# Mutations in an antibody Fv modelled against a bacterial DUF3791 protein

The target is a bacterial DUF3791 domain-containing protein.

Target sequence: MNKFESILFDYGRYVFVSVFRKAQEEERYEDCAVMRDIMQKYHIPCDTSLEDWRADLWRCGYLGDVAINNLSAYMVEALTRAGYSNS

Starting Fv, numbered sequentially along each chain: VH: QVQLVESGGGVVQPGRSLRLSCAASGFTLSYDLNHWVRQAPGKGLEWVAVILADESRKSYIESVKGRFTISRDNSKNTLYLQMNSLRVEDTAVYYCALFIYKPDDIEFNWGQGTLVTVSS VL: DVVMTQSPLSLAVTLGQPASISCRSTQSLKSYKGNIRLNWFQQRPGQSPRRLIYKASNRASGVPDRFSGSESGTDFTLKISRVEAEDVGLYYCMQQRHYRVTFGQGTKVEIK

Structure prediction before any mutation:
Amino acid sequence: MNKFESILFDYGRYVFVSVFRKAQEEERYEDCAVMRDIMQKYHIPCDTSLEDWRADLWRCGYLGDVAINNLSAYMVEALTRAGYSNS
Amino acid sequence: QVQLVESGGGVVQPGRSLRLSCAASGFTLSYDLNHWVRQAPGKGLEWVAVILADESRKSYIESVKGRFTISRDNSKNTLYLQMNSLRVEDTAVYYCALFIYKPDDIEFNWGQGTLVTVSS
Amino acid sequence: DVVMTQSPLSLAVTLGQPASISCRSTQSLKSYKGNIRLNWFQQRPGQSPRRLIYKASNRASGVPDRFSGSESGTDFTLKISRVEAEDVGLYYCMQQRHYRVTFGQGTKVEIK
């Protein structure tokens, strides 16, 4: 499994798209190509928001506050797996 | 396969506004970088603006900051350039252009251009 | 911003003779993976630019083999081994190492 694909499965859409935005800001275009193809494969919109993620968790009966409180840790883990500096 | 069609150019007086459109087909704009590039008559190519995949992140050349706004409507797969407070020096053919990320390349595709003439 | 400087700005060439255009960048154009983000574009009279060369030396699809590109550090060269009448037009280098892309001034190629 590709490391970016594993980020999607381990941390969900919002974290994955946030890593993609980071790759684009840091001009890591080779990584952007891989991640864009993953987003197309799994039909993930680039504008996935924290609000969308919270709403999805709420619709499934999960209290999003617990997951959101862990979000910064998930981001650090995902950025580290991606090999990006600001992790 | 990728086609970009610019429209919205015309002749306007200084201080007026125009909105340029770029309709894309064969490609979804929202995943990649979208640019506007212009070419004044008899002059070279000049990058004008870019919008990143996150629509809140935009960049402009200094001469158009505060006057031009790049935007994208993902439901219409269309890129826009809102041009306010137009000046004679903004006269140019305006092209929309796309980065298309590949594993070992970045394609850069152009439209046919639309002419904007700013004159008294 | 990365400044791209082309030379010459105008070039008159006899049919069948070689032509050479240079381009210099104020910064390295290598990506994190070592890909050189330098392109050459051709703009024929009345047409949109089309890409001839990417990654400094790779011909784009459908581009004749008389076109070639080379690099040495931040210096880049486009060569046309034998100029044909259809090669008349403007030629630009462009860097896309950064999202704020920049172009050389352009080189006008004419047949003399």

Each mutation's effect on binding is predicted computationally, and all structures are likewise computed, not measured.

## Heavy-chain Y31→V/D32→V/A53→I

This mutant scores below the starting design, which remains the baseline. The mutations place branched hydrophobic side chains in CDR-H1 and CDR-H2. Neither Fv docks convincingly, so contacts cannot explain the difference.

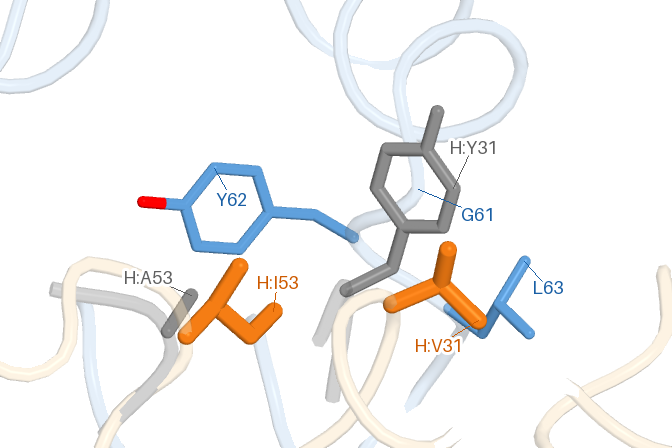
Heavy-chain Y31→V/A53→I near target G61, Y62 and L63, with the old binder overlaid on the new pose (old side chains gray, new orange, target blue). Dashes in these pictures mark polar contacts in a single prediction; only those that persist from model to model count as bonds in the text.

## Heavy-chain L52→T/I100→L

The calculation disfavors this pair, and it is dropped. CDR-H2 receives a smaller, polar side chain and CDR-H3 an isomeric one, but the binding mode stays uncertain.

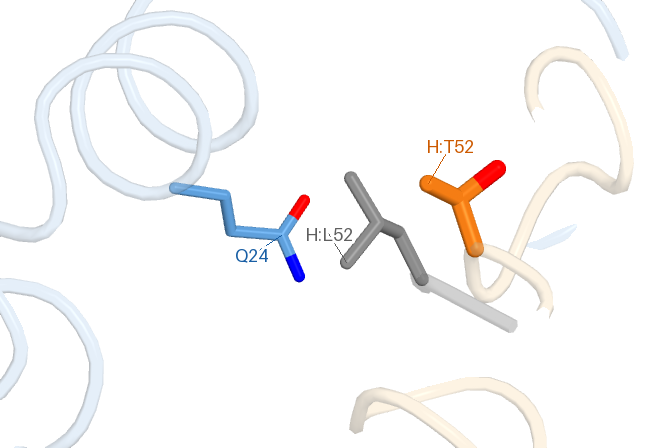
Heavy-chain L52→T with target Q24.

## Heavy-chain F27→E/Y31→M/D54→S and light-chain Y32→L

These mutations are predicted to be deleterious and are not kept. They strip aromatic rings from CDR-H1 and CDR-L1 and a charge from CDR-H2, while adding an acid to CDR-H1. No interpretable interface emerges.

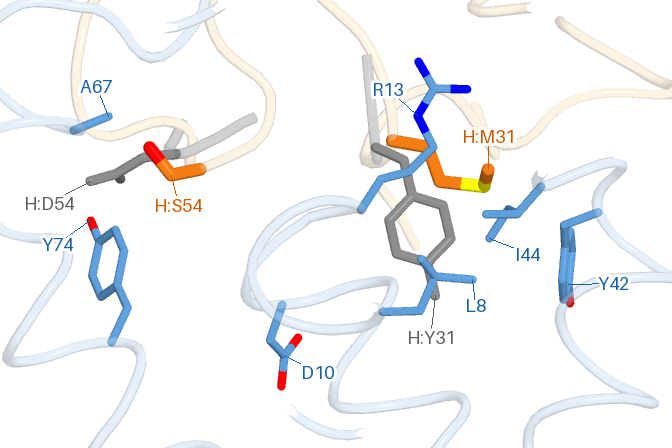
Heavy-chain Y31→M/D54→S near target residues including D10, R13 and Y42, with the old binder overlaid on the new pose.

## Heavy-chain R57→S and light-chain R97→Q

The modelled interaction gets weaker, leaving the baseline unchanged. CDR-H2 and CDR-L3 each lose a positive charge, but without a reliable pose no specific contact can be blamed.

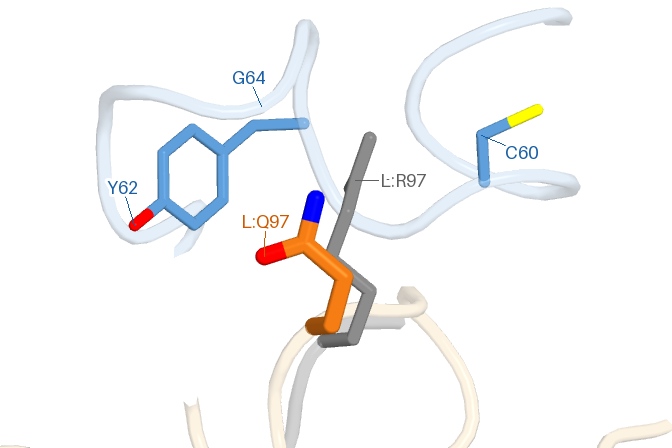
Light-chain R97→Q near target C60, Y62 and G64, with the old binder overlaid on the new pose.

## Light-chain Y32→H/H98→R/Y99→R

This mutant is strongly favored by the calculation and becomes the baseline. A well-defined pose appears for the first time. In CDR-L3, R98 and R99 both pack against target E27 and form salt bridges with it. R99 also hydrogen-bonds to the backbone of target E25 and, through its own backbone, to target E27 and Y29. In CDR-L1, H32 rests against target R28.

Charge complementarity with this acidic stretch plausibly anchors the Fv, although the three mutations' contributions cannot be separated.

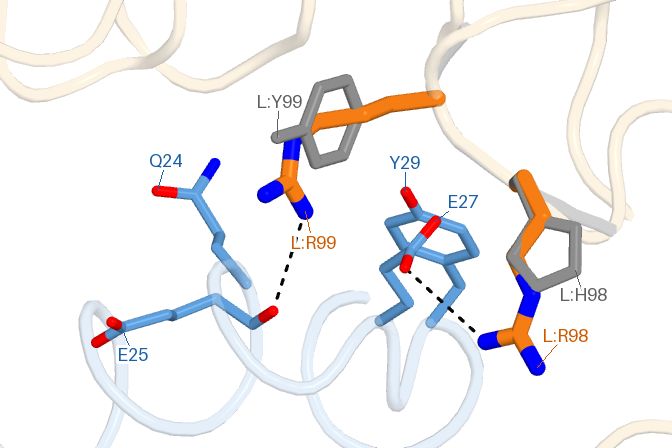
Light-chain H98→R/Y99→R with target Q24, E25, E27 and Y29.

## Light-chain S31→G/K33→N/R99→Q

The mutant scores far below the baseline, loses the defined pose and is discarded. In the baseline, S31 of CDR-L1 hydrogen-bonds to target E30, and K33 packs against it. Glycine has no hydroxyl, and glutamine cannot reproduce the R99 salt bridge, so two acidic sites are probably left less well matched.

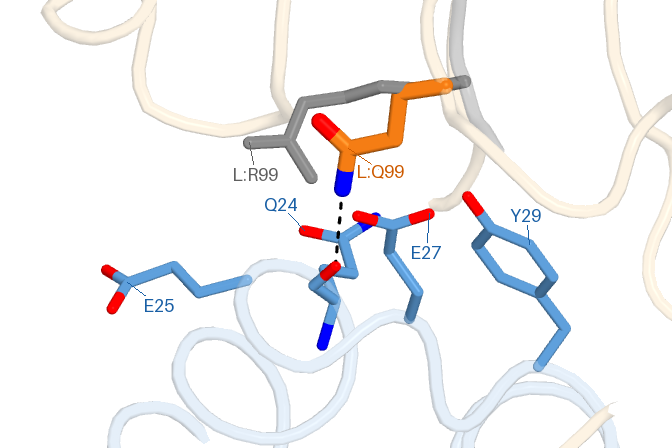
Light-chain R99→Q with target Q24, E25, E27 and Y29.

## Light-chain S31→H/R37→L/R98→K

These mutations are predicted to destabilize the complex severely and are rejected. No reliable pose survives, even with light-chain R99 intact. Leucine cannot replace the salt bridge from R37 in CDR-L1 to target E30, and histidine may fit poorly where S31 bonds to that glutamate. Lysine preserves the charge facing target E27, but not arginine's hydrogen-bonding geometry.

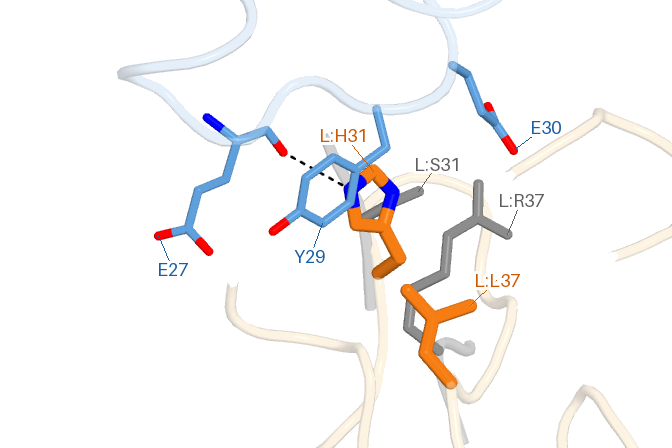
Light-chain S31→H/R37→L with target E27, Y29 and E30.

## Heavy-chain A53→I/Y101→W and light-chain K33→Y

The calculation disfavors this combination, so the baseline stands. In CDR-H3, Y101 hydrogen-bonds to target Q24 and packs against target Y29, C32, A33 and R36. Tryptophan retains only the Y29 packing and adds a backbone hydrogen bond to target R36.

Heavy-chain I53 extends its packing from target C46 to F20 and Q24, while light-chain Y33 gains a hydrogen bond to target D31. With gains and losses mixed, the cause is unclear.

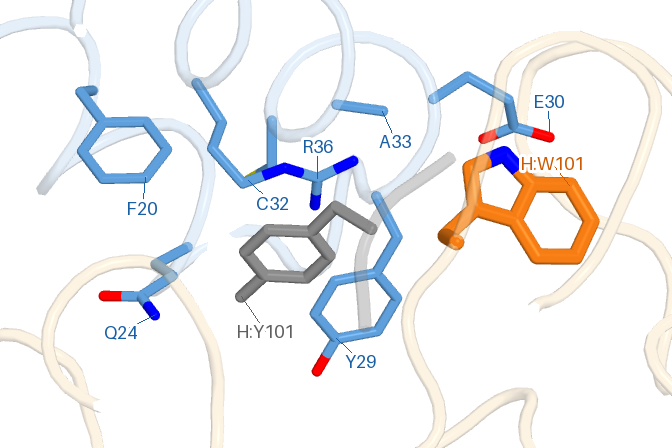
Heavy-chain Y101→W with target residues including Q24, Y29, C32, A33 and R36.

## Heavy-chain D32→Y and light-chain R98→K/R99→Y

The modelled interaction becomes much weaker and the pose uncertain, so the mutant is set aside. Tyrosines eliminate the charges that pair heavy-chain D32 with target R36 and light-chain R99 with target E27. With R98 also replaced, neither arginine at that glutamate remains, which may account for the decline.

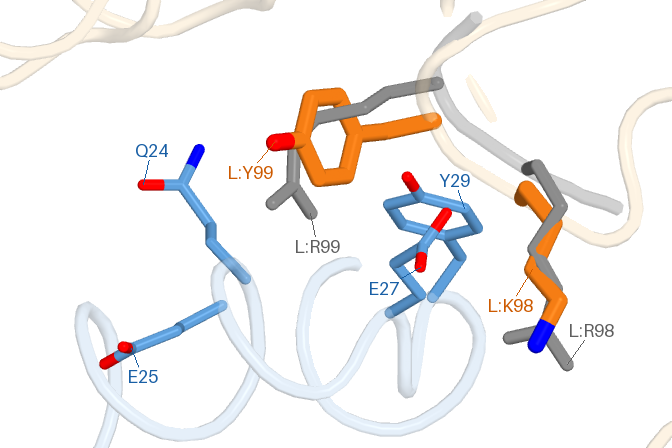
Light-chain R98→K/R99→Y overlaid on the baseline pose, with target Q24, E25, E27 and Y29.

## Heavy-chain S30→P/D32→F/R57→K

This mutant is predicted to be highly deleterious and is not retained; its placement becomes unreliable. In the baseline, S30 only grazes target C46, while R57 hydrogen-bonds to target Q24 and the backbone of target R21. Proline may distort CDR-H1, and phenylalanine offers no polar group to replace the D32 salt bridge with target R36.

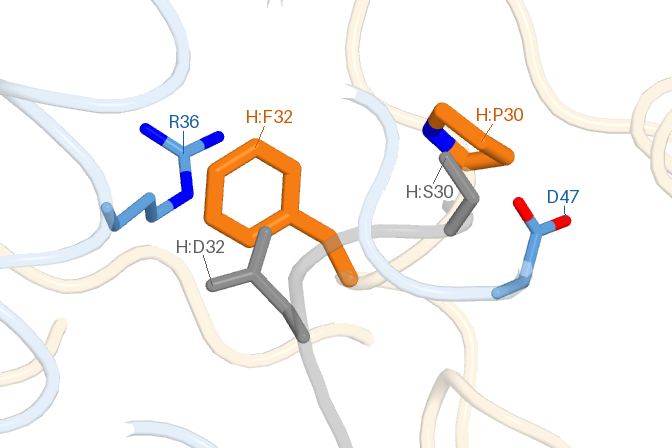
Heavy-chain S30→P/D32→F overlaid on the baseline pose, with target R36 and D47.

## Heavy-chain Y101→F/P103→R

This CDR-H3 pair is predicted to stabilize the complex and is carried forward. Without the hydroxyl, F101 loses the hydrogen bond to target Q24, but it still packs against target Y29 and gains a backbone hydrogen bond to target R36. Heavy-chain Y31 now bonds to target Q24 through its backbone.

Whereas P103 brushes target A33, R103 lightly contacts target D37. Because F101 makes the same contacts as the earlier tryptophan, those contacts alone do not explain the gain; a positive charge near target D37 may contribute.

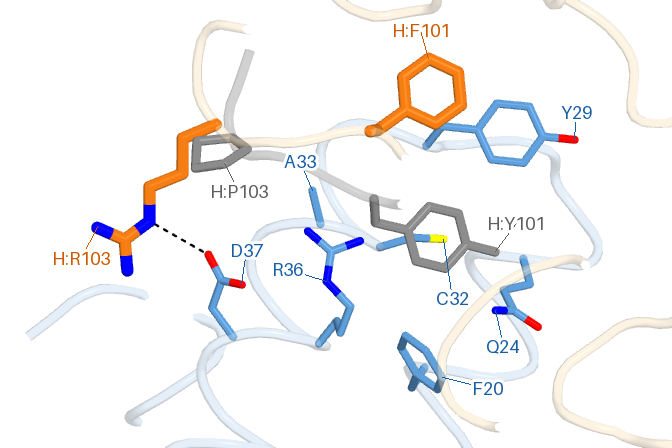
Heavy-chain Y101→F/P103→R with target residues including Q24, Y29, A33, R36 and D37.

## Heavy-chain Y31→S/R103→G and light-chain K33→R/R99→D

The calculation strongly disfavors this mutant, which lacks a dependable pose and is dropped. Light-chain R99 forms salt bridges with target E25 and E27 in the baseline, so aspartate is likely to be repelled. Serine cannot match the packing of heavy-chain Y31 against target R36, M39, Q40 and C46. Glycine removes the charge near target D37, while K33→R preserves that beside target E30.

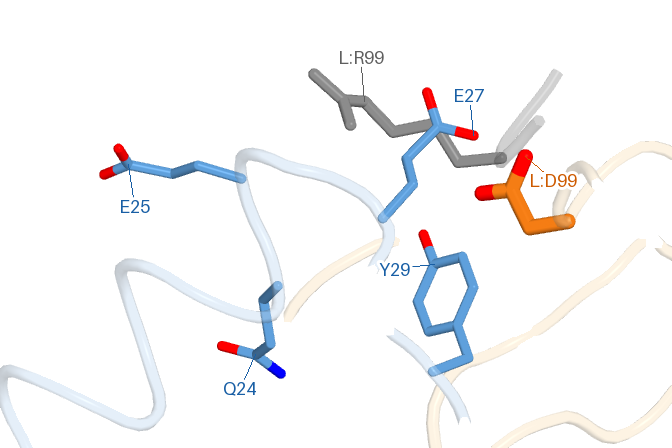
Light-chain R99→D with target Q24, E25, E27 and Y29.

## Heavy-chain R57→K and light-chain H32→Y/K33→Y

This mutant scores below the baseline and is not adopted. Heavy-chain K57 preserves the salt bridge that arginine now makes with target E25, and light-chain Y32 still packs against target R28. Light-chain Y33 again bonds to target D31, and heavy-chain A53 reaches target F20, but light-chain R99 loses its bridge to target E25. Removing the lysine charge beside target E30, as in the earlier K33→Y mutant, may be costly.

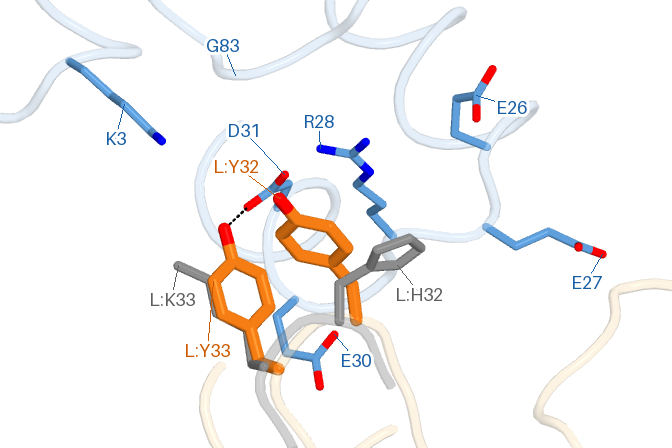
Light-chain H32→Y/K33→Y with target residues including E27, R28, E30 and D31.

## Heavy-chain Y31→F/D32→Y/R57→K/I106→V

The modelled interaction gets stronger, making this the new baseline. In CDR-H1, F31 gives up contacts with target Q40 and I44 but adds F20 to its packing against target R36, M39 and C46. Y32 hydrogen-bonds to target R36 in place of the aspartate's salt bridge. K57 keeps its bridge to target E25 and packs against it, while V106 in CDR-H3 reaches target Y29, which isoleucine did not steadily contact.

Heavy-chain L52 and R103 gain packing against target E25 and V34, respectively. Better packing plausibly outweighs the approach of heavy-chain D54 to the like-charged target E25 and the loss of that glutamate's bridge with light-chain R99. D32→Y and R57→K also appear in disfavored mutants, so their value may depend on context.

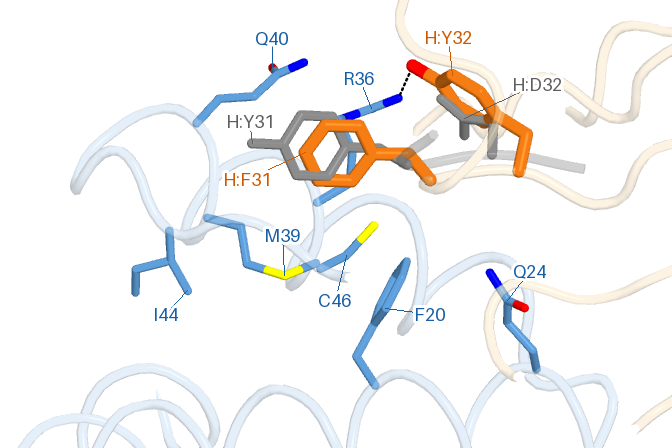
Heavy-chain Y31→F/D32→Y with target F20, Q24, R36, M39, Q40, I44 and C46.

## Heavy-chain L33→F and light-chain R97→S

This pair is predicted to destabilize the complex greatly, and the baseline is retained. The pose is no longer well defined. L33 in CDR-H1 packs against target Q24 and Y29, where phenylalanine may be too bulky. R97 in CDR-L3 only skims target E27 and Y29, but could support the loop or supply useful charge.

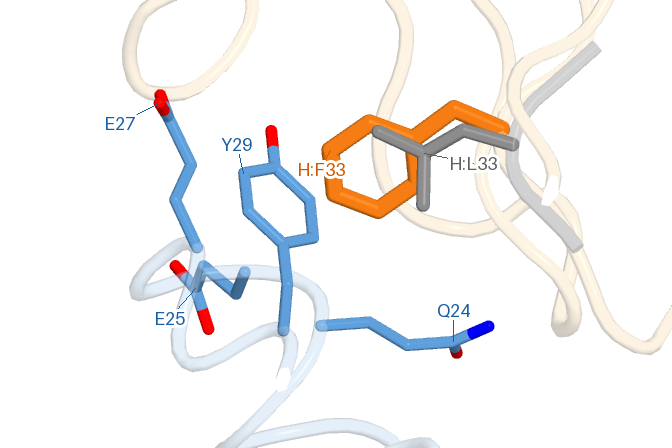
Heavy-chain L33→F with target Q24, E25, E27 and Y29.

## Final design and target preferences

The best design combines heavy-chain Y31→F/D32→Y/R57→K/Y101→F/P103→R/I106→V with light-chain Y32→H/H98→R/Y99→R. It scores far above the start and has a confidently predicted interface.

Final Fv: VH: QVQLVESGGGVVQPGRSLRLSCAASGFTLSFYLNHWVRQAPGKGLEWVAVILADESKKSYIESVKGRFTISRDNSKNTLYLQMNSLRVEDTAVYYCALFIFKRDDVEFNWGQGTLVTVSS VL: DVVMTQSPLSLAVTLGQPASISCRSTQSLKSHKGNIRLNWFQQRPGQSPRRLIYKASNRASGVPDRFSGSESGTDFTLKISRVEAEDVGLYYCMQQRRRRVTFGQGTKVEIK

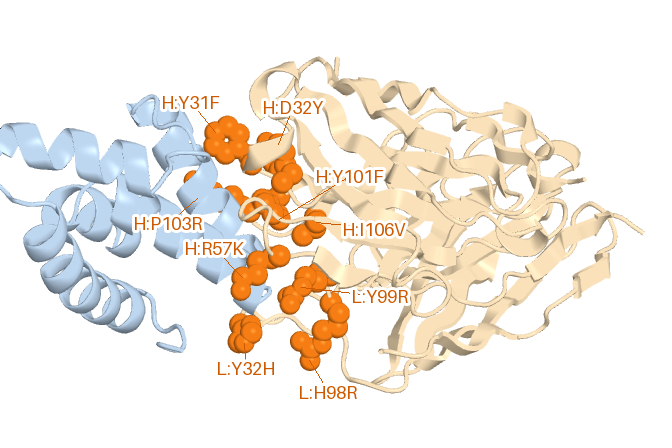
The final complex, with the target pale blue, the binder pale orange and side chains differing from the start as orange spheres.

The predictions favor positive charges facing the target's acids: light-chain R98 and R99 at E27, light-chain R37 and K33 at E30, heavy-chain K57 at E25, and heavy-chain R103 at D37. Polar side chains add hydrogen bonds, from light-chain S31 and N35 to target E30, light-chain H32 to target R28, and heavy-chain Y32 to target R36.

They also favor hydrophobic packing, with heavy-chain L33, F99, F101 and V106 around target Y29, and heavy-chain F31 against target F20, R36, M39 and C46.

The calculations argue against replacing the arginines that face target E27 and E30, introducing acid at light-chain 99 or tyrosine at light-chain 33, greatly shrinking heavy-chain 31, and enlarging heavy-chain 33. Every mutant carries several mutations, so these individual preferences remain inferences.